# Minibinder mutations against a toxin-antitoxin repressor

The target is the cytotoxic translational repressor of a toxin-antitoxin stability system from Achromobacter.

Target sequence: MYVINWAKKAVRQLLKLPVSDQRRILGEVAKLEAFPAMHNIKALSQHQYGFRLRIGAYRVLFDVATAVRIIDVQEVKRRDDNTY

Starting binder: MSEEEREFDRFIRYAFRQMQLFQEELREIMQRHSNGEVSEEEVEEAYLNFSTFSRRFLEAIASGDFEPFARFLKRFRRRQ

Predicted structure:
Amino acid sequence: MYVINWAKKAVRQLLKLPVSDQRRILGEVAKLEAFPAMHNIKALSQHQYGFRLRIGAYRVLFDVATAVRIIDVQEVKRRDDNTY
Amino acid sequence: MSEEEREFDRFIRYAFRQMQLFQEELREIMQRHSNGEVSEEEVEEAYLNFSTFSRRFLEAIASGDFEPFARFLKRFRRRQ
Repeated sequence: MYVINWAKKAVRQLLKLPVSDQRRILGEVAKLEAFPAMHNIKALSQHQYGFRLRIGAYRVLFDVATAVRIIDVQEVKRRDDNTY
Repeated sequence: MSEEEREFDRFIRYAFRQMQLFQEELREIMQRHSNGEVSEEEVEEAYLNFSTFSRRFLEAIASGDFEPFARFLKRFRRRQ
């Protein structure tokens, strides 16, 4: 359905994490192929990115280009550090 | 870091380097299509190539067996 792109920044952020977290995040992000049929995503308003996917202590920020069926994974962040 | 974790780290870094190439190729082909320089069939082929790469990558992540993915990439590159 959707093809999942990874921005270089998101890749760098992912690669700094423990291997077990990398595997989990990669598996959950792959499910975005079926966007928007997901339970753990939220549309963001007044943010530079359109959506957030929550995975345990992490969140994945992404944009959707519906016309071309591309999802751009923009950042992988921990949610427990004074962040949304 | 265990030996298995080191193998995964080498693999994932290699896999993401390859993924960036597929992403750049798709983006370039879509741009050329918007300029009338390539066909819709070429765009769909680039989508299919990237989709196939993504599925093989995720299968390797899930199974922990990276040999089928490595073989896929070698065969794919030889066809180009």

Nothing here has been measured: all structures and binding effects are computer predictions.

## Facing target Trp6, Leu15 and Leu26

Does mutating binder Arg13 to Lys, Phe16 to Glu and Arg55 to His give weaker predicted binding than the starting design, our first reference?

Result: Yes, far weaker, with no reliable pose. In the reference, Phe16 rests against target Trp6, Val11, Leu14 and Leu26, Arg13 touches target Leu15, and Arg55 forms a salt bridge with target Glu33. Placing charged Glu in that hydrophobic patch is probably costly, though any of the mutations could contribute.

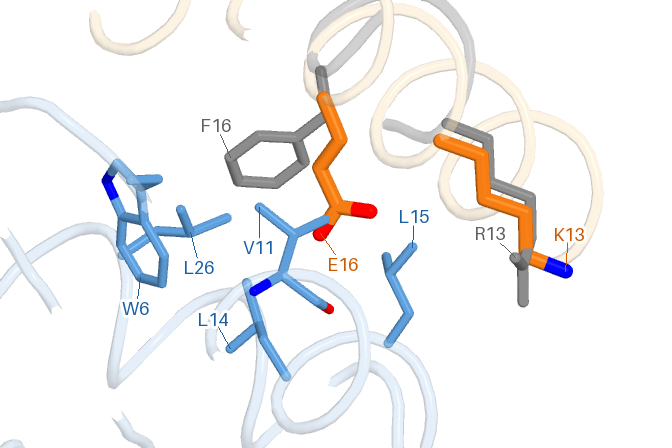
Phe16 to Glu and Arg13 to Lys overlaid on the reference pose, with old side chains gray, new ones orange, and target residues including Trp6 and Leu15 blue. In every panel, a dashed line is a polar contact in that particular model; only those that persist from model to model count as bonds in the text.

Are Phe16 to Met and Glu44 to Leu together predicted to strengthen or weaken binding?

Result: They are predicted to weaken it greatly, leaving the pose uncertain. Met is hydrophobic but lacks the broad ring of Phe, while Leu cannot reproduce the salt bridge from binder Glu44 to target Arg69. Either loss may matter.

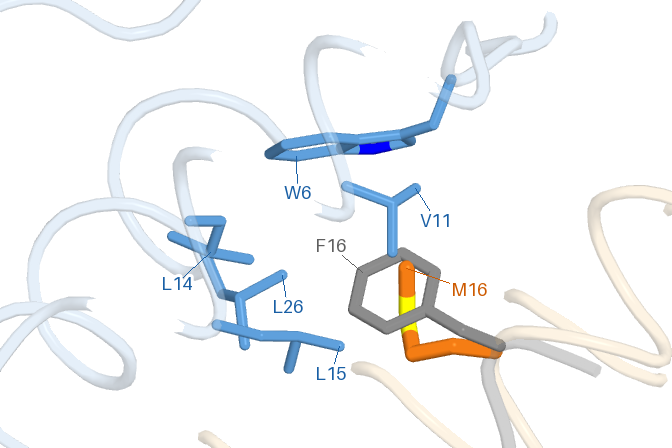
Phe16 to Met overlaid on the reference pose, near target Trp6, Val11 and Leu26.

Suppose someone swaps Arg13 to Tyr, Glu44 to Lys and Ile61 to Val. Would that be an upgrade?

Result: No, a large predicted downgrade, without a dependable pose. Lys44 could repel target Arg69, and Tyr13 changes the side chain meeting target Leu15. Ile61 hydrogen-bonds to target Arg23 through backbone, so its role is harder to judge.

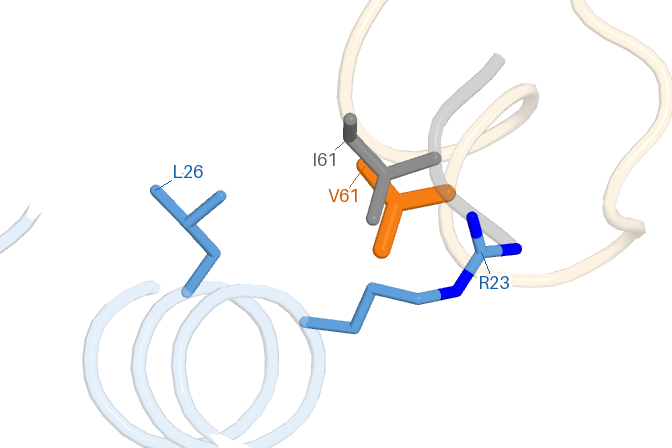
Ile61 to Val overlaid on the reference pose, beside target Arg23 and Leu26.

## Around target Lys8, Val11 and Leu15

If a variant carries Gln20 to Phe and Ser51 to Gly, does it lose grip?

Result: No, its predicted grip tightens, and it becomes the reference. Gln20, in binder helix 1, only grazes target Lys8, whereas Phe20 lies against Lys8 and Val11, plausibly extending the hydrophobic interface. In helix 2, Gly51 brushes target Val3, where Ser had no steady contact, and binder Ser54 gains a hydrogen bond to the backbone of target Ile4. Neither mutation can take sole credit.

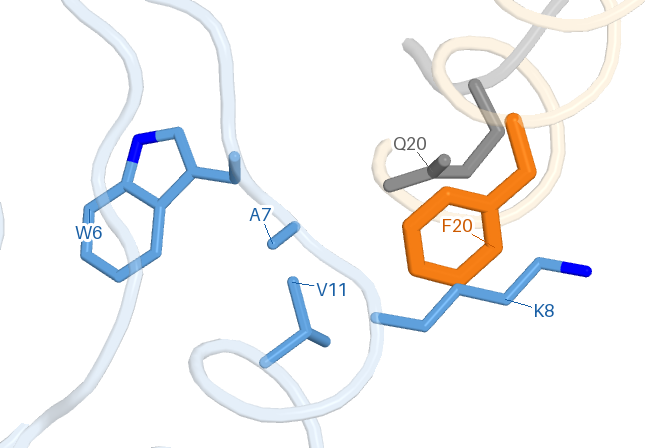
Gln20 to Phe beside target Trp6, Lys8 and Val11.

Do Glu5 to Asp and Ile12 to Leu compromise binding?

Result: No, predicted binding is about the same, and the reference stays. Asp5 keeps the contact with target Val19 and adds a salt bridge to target Arg23. Leu12 reaches target Leu15 as well as Leu26, but binder Phe16 loses Leu26. Gains and losses may cancel.

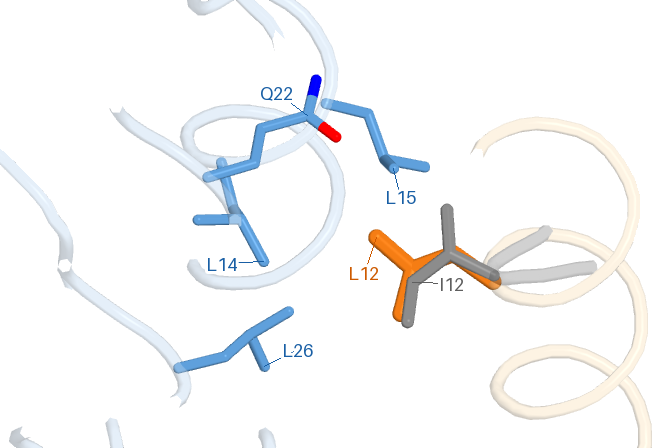
Ile12 to Leu near target Leu15 and Leu26.

Is the variant with Phe20 to Leu and Leu21 to Arg an upgrade over the reference?

Result: No, it is a steep predicted downgrade. Leu20 still touches target Lys8 and Val11, and binder position 21 makes no steady contact either way. However, the hydrogen bonds from binder Gln23 to target Asn5 and binder Ser54 to target Ile4 disappear. The smaller Leu may seat the binder less well.

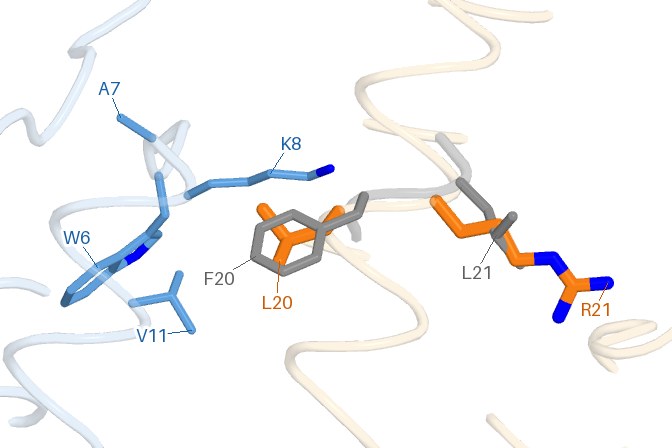
Phe20 to Leu and Leu21 to Arg, with target Lys8 and Val11.

Does the variant with Ile12 to Leu and Phe20 to Leu bind less well than the reference?

Result: Yes, far less well in the prediction. Leu12 adds target Leu15 and Gln22, but Leu20 loses target Val11, keeping only Lys8. Since Leu12 is tolerated alongside Asp5, the missing ring at position 20 is the likelier cause.

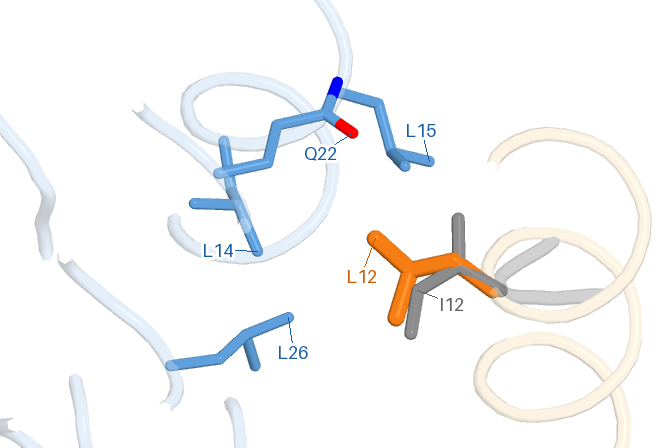
Ile12 to Leu near target Leu15, Gln22 and Leu26.

Are Glu4 to Arg and Phe20 to Gln predicted to strengthen or weaken binding?

Result: Predicted binding weakens sharply, and no clear pose emerges. Gln removes the ring covering target Lys8 and Val11. Yet the starting design holds a pose with Gln20, so Arg4 may contribute, placing positive charge where Glu grazes target Arg23.

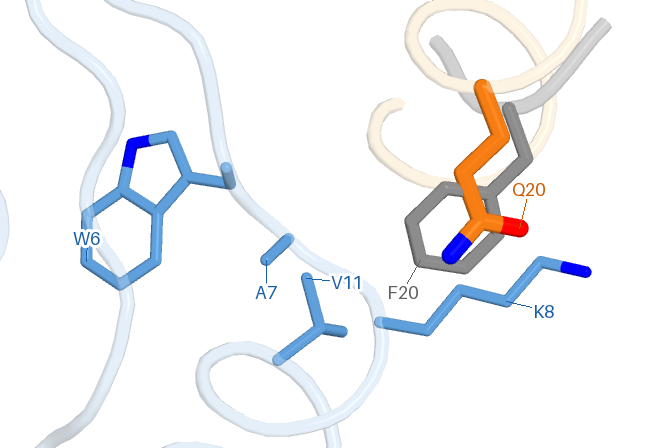
Phe20 to Gln beside target Lys8 and Val11.

## Along both binder helices

Suppose we swap Phe8 to Asn, Tyr47 to Gly and Phe50 to Ala. Would binding improve?

Result: No, predicted binding falls drastically, and the pose is unresolved. In the reference, Phe8 contacts target Val19 and Arg23, Tyr47 meets target Ile70, and Phe50 covers target Val3 and Asn5. Removing these rings together probably sacrifices too much packing, and Gly may also destabilize helix 2.

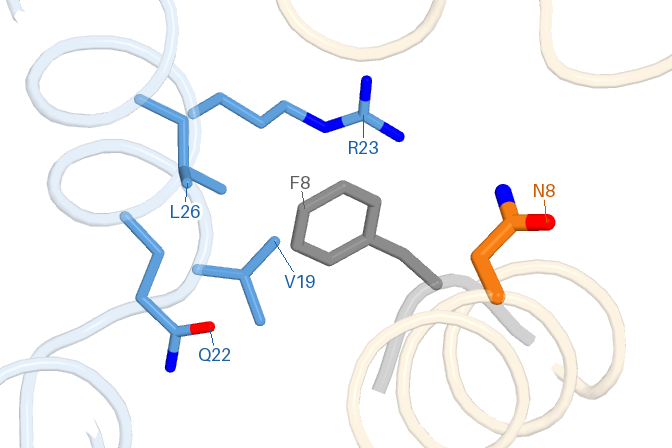
Phe8 to Asn overlaid on the reference pose, near target Val19 and Arg23.

With Arg13 to Glu, Phe16 to Met and Phe20 to Tyr, would the binder lose grip?

Result: Yes, its predicted grip loosens greatly, with no trustworthy pose. The variant reverses the charge beside target Leu15, removes the ring against target Trp6, and adds a hydroxyl near target Val11. Met16 recurs from an earlier poor variant, so Tyr20 cannot be judged separately.

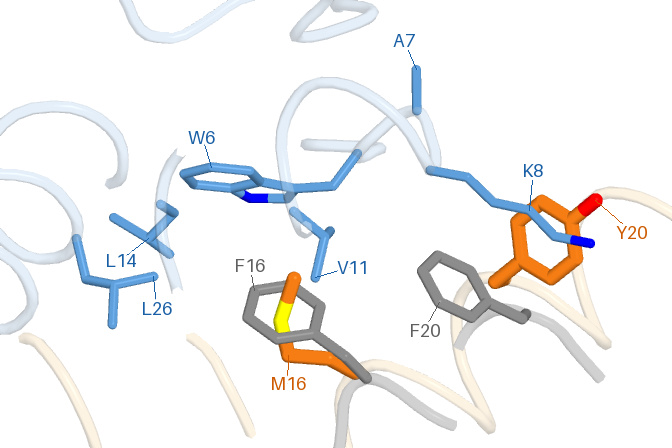
Phe16 to Met and Phe20 to Tyr overlaid on the reference pose, near target Trp6, Lys8 and Val11.

Do Phe16 to Gln, Phe57 to Met and Leu58 to Tyr compromise binding?

Result: Yes, predicted binding is severely compromised, and the binder cannot be placed reliably. Both original rings contact target Leu26, while Leu58 sits against target Ile4, Ala30 and Glu33. Polar Gln probably suits the hydrophobic patch poorly, and Tyr may crowd its site.

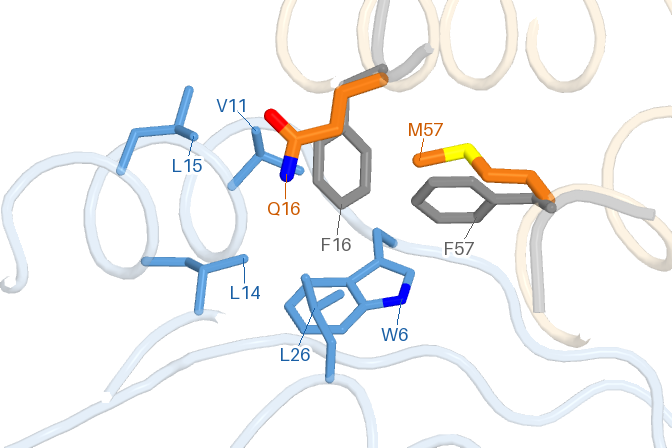
Phe16 to Gln and Phe57 to Met overlaid on the reference pose, near target Trp6 and Leu26.

Is Tyr47 to Asn with Leu58 to Phe an upgrade?

Result: No, it is a predicted downgrade. Asn47 loses the contact with target Ile70, and Phe58 keeps target Ile4 and Ala30 but loses Glu33. The hydrogen bonds from binder Gln23 to target Asn5 and binder Ser54 to target Ile4 also go, suggesting a poorer fit along the target strand.

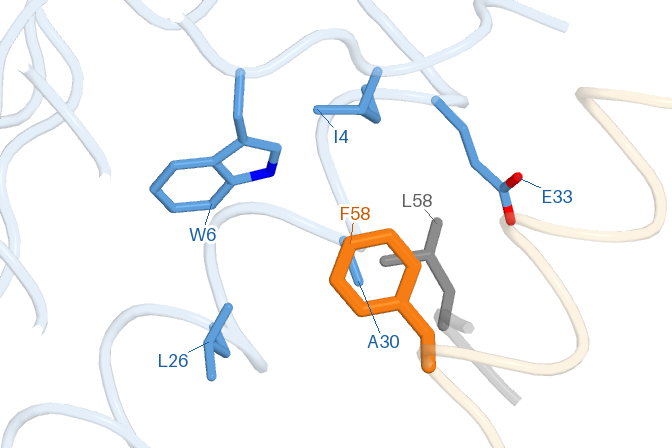
Leu58 to Phe near target Ile4, Ala30 and Glu33.

Does the variant with Phe16 to Leu and Glu24 to Ile bind less well than the reference?

Result: Yes, predicted binding is far weaker, with no convincing pose. Binder Glu24 has no steady target contact, so suspicion falls on position 16. Hydrophobicity alone seems insufficient there, and the patch around target Trp6 may need the size and flatness of Phe.

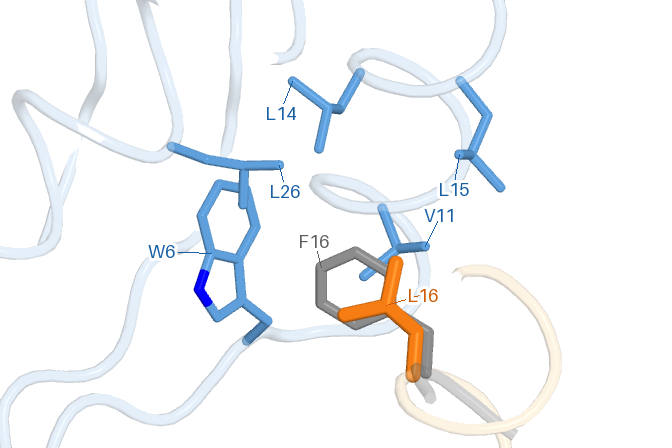
Phe16 to Leu overlaid on the reference pose, near target Trp6, Val11 and Leu26.

## From target Asn5 to target Arg23

Are binder Gln23 to Arg and Phe50 to Leu predicted to strengthen or weaken binding?

Result: They are predicted to weaken it. The new Arg forms a salt bridge with target Asp72 but gives up Gln's hydrogen bonds to target Asn5 and the Trp6 backbone. Leu50 keeps target Val3 and loses Asn5, and binder Phe20 slips off target Val11. The salt bridge apparently cannot offset these losses.

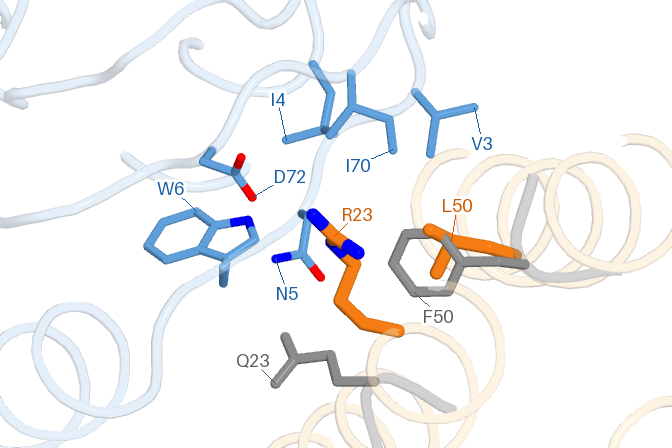
Gln23 to Arg and Phe50 to Leu near target Val3, Asn5, Trp6 and Asp72.

Suppose someone swaps Phe8 to Met, Met19 to Leu and Phe50 to Leu. Would that be an upgrade?

Result: Yes, a predicted upgrade, and this variant becomes the reference. Met8 retains target Val19 and Arg23, Leu19 retains target Trp6, and Leu50 only skims target Val3 and Ile4. The gains appear elsewhere: binder Arg13 hydrogen-bonds to the backbone of target Leu15, and binder Met30 meets target Val68 and Ile70, although Ser54's hydrogen bond and some packing are lost. Subtle reseating may explain the improvement, but no mutation is isolated.

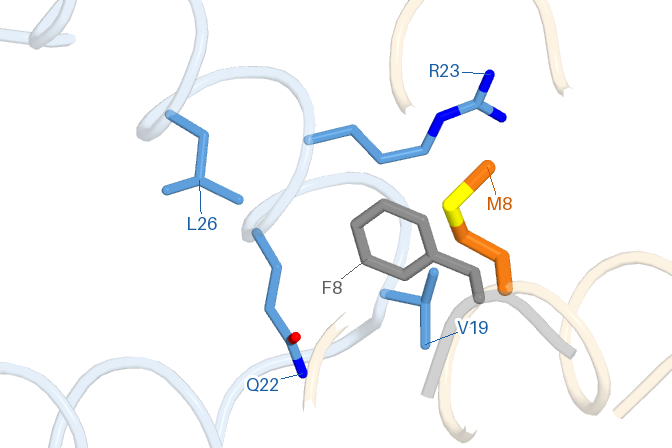
Phe8 to Met beside target Val19 and Arg23.

If Ile12 to Leu and Ile61 to Val are introduced, does the binder lose grip?

Result: Yes, its predicted grip loosens. Leu12 adds target Leu15 and Gln22. Val61 touches target Arg23 and Leu26 but lacks Ile61's backbone hydrogen bond to Arg23. The bonds from binder Arg13 to target Leu15 and binder Gln23 to target Asn5 also vanish, perhaps outweighing the extra packing.

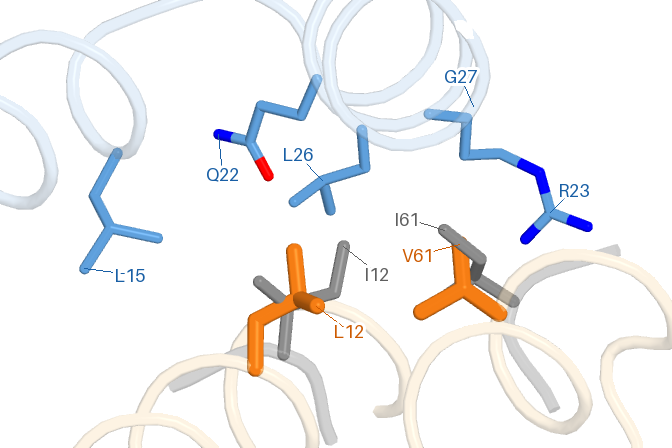
Ile12 to Leu and Ile61 to Val near target Leu15, Arg23 and Leu26.

Do Met8 to Phe and Asp9 to Leu compromise binding?

Result: Yes, predicted binding suffers badly. Phe8 adds target Gln22, and Leu9 touches target Val19 as Asp does, but the pose shifts, separating binder Arg13 from target Leu15 and binder Met30 from target Ile70. Earlier references accommodate Phe8, so Leu9 or the combination may be responsible.

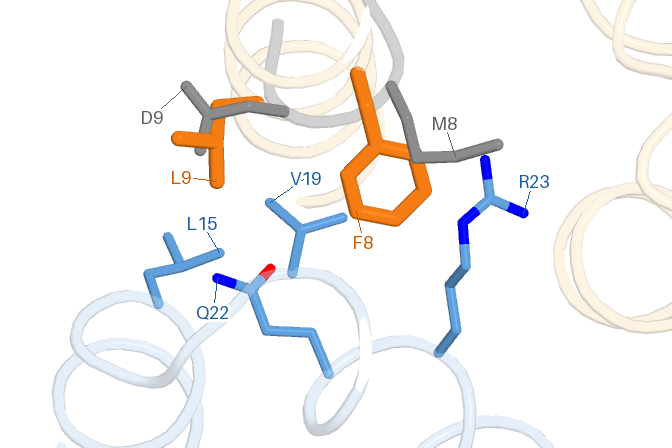
Met8 to Phe and Asp9 to Leu near target Val19, Gln22 and Arg23.

## What this target wants

The best design carries Phe8 to Met, Met19 to Leu, Gln20 to Phe, Phe50 to Leu and Ser51 to Gly. It is predicted to bind far better than the start, with a confidently modelled interface.

Final binder: MSEEEREMDRFIRYAFRQLFLFQEELREIMQRHSNGEVSEEEVEEAYLNLGTFSRRFLEAIASGDFEPFARFLKRFRRRQ

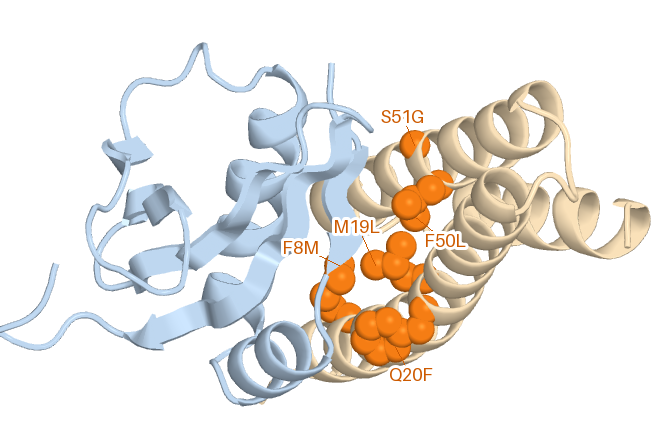
The final complex, with the target pale blue, the binder pale orange and the mutated side chains as orange spheres.

The predictions favor aromatic rings on helix 1: Phe16 against target Trp6, Val11, Leu14 and Leu26, and Phe20 against target Lys8 and Val11. Every variant replacing either fares worse, though always with accompanying mutations.

Around these rings, the predictions favor hydrophobic side chains at binder positions 8, 12, 19, 30, 57, 58 and 61, with Tyr47 against target Val3 and Arg69. Position 50 does not appear to need a ring. Hydrogen bonds complete the fit: binder Gln23 to target Asn5 and Trp6, binder Arg13 to target Leu15, and binder Ile61 to target Arg23.

The predictions argue against smaller or polar residues at positions 16 and 20, against removing several rings at once, and against trading established hydrogen bonds for a new salt bridge or extra local packing.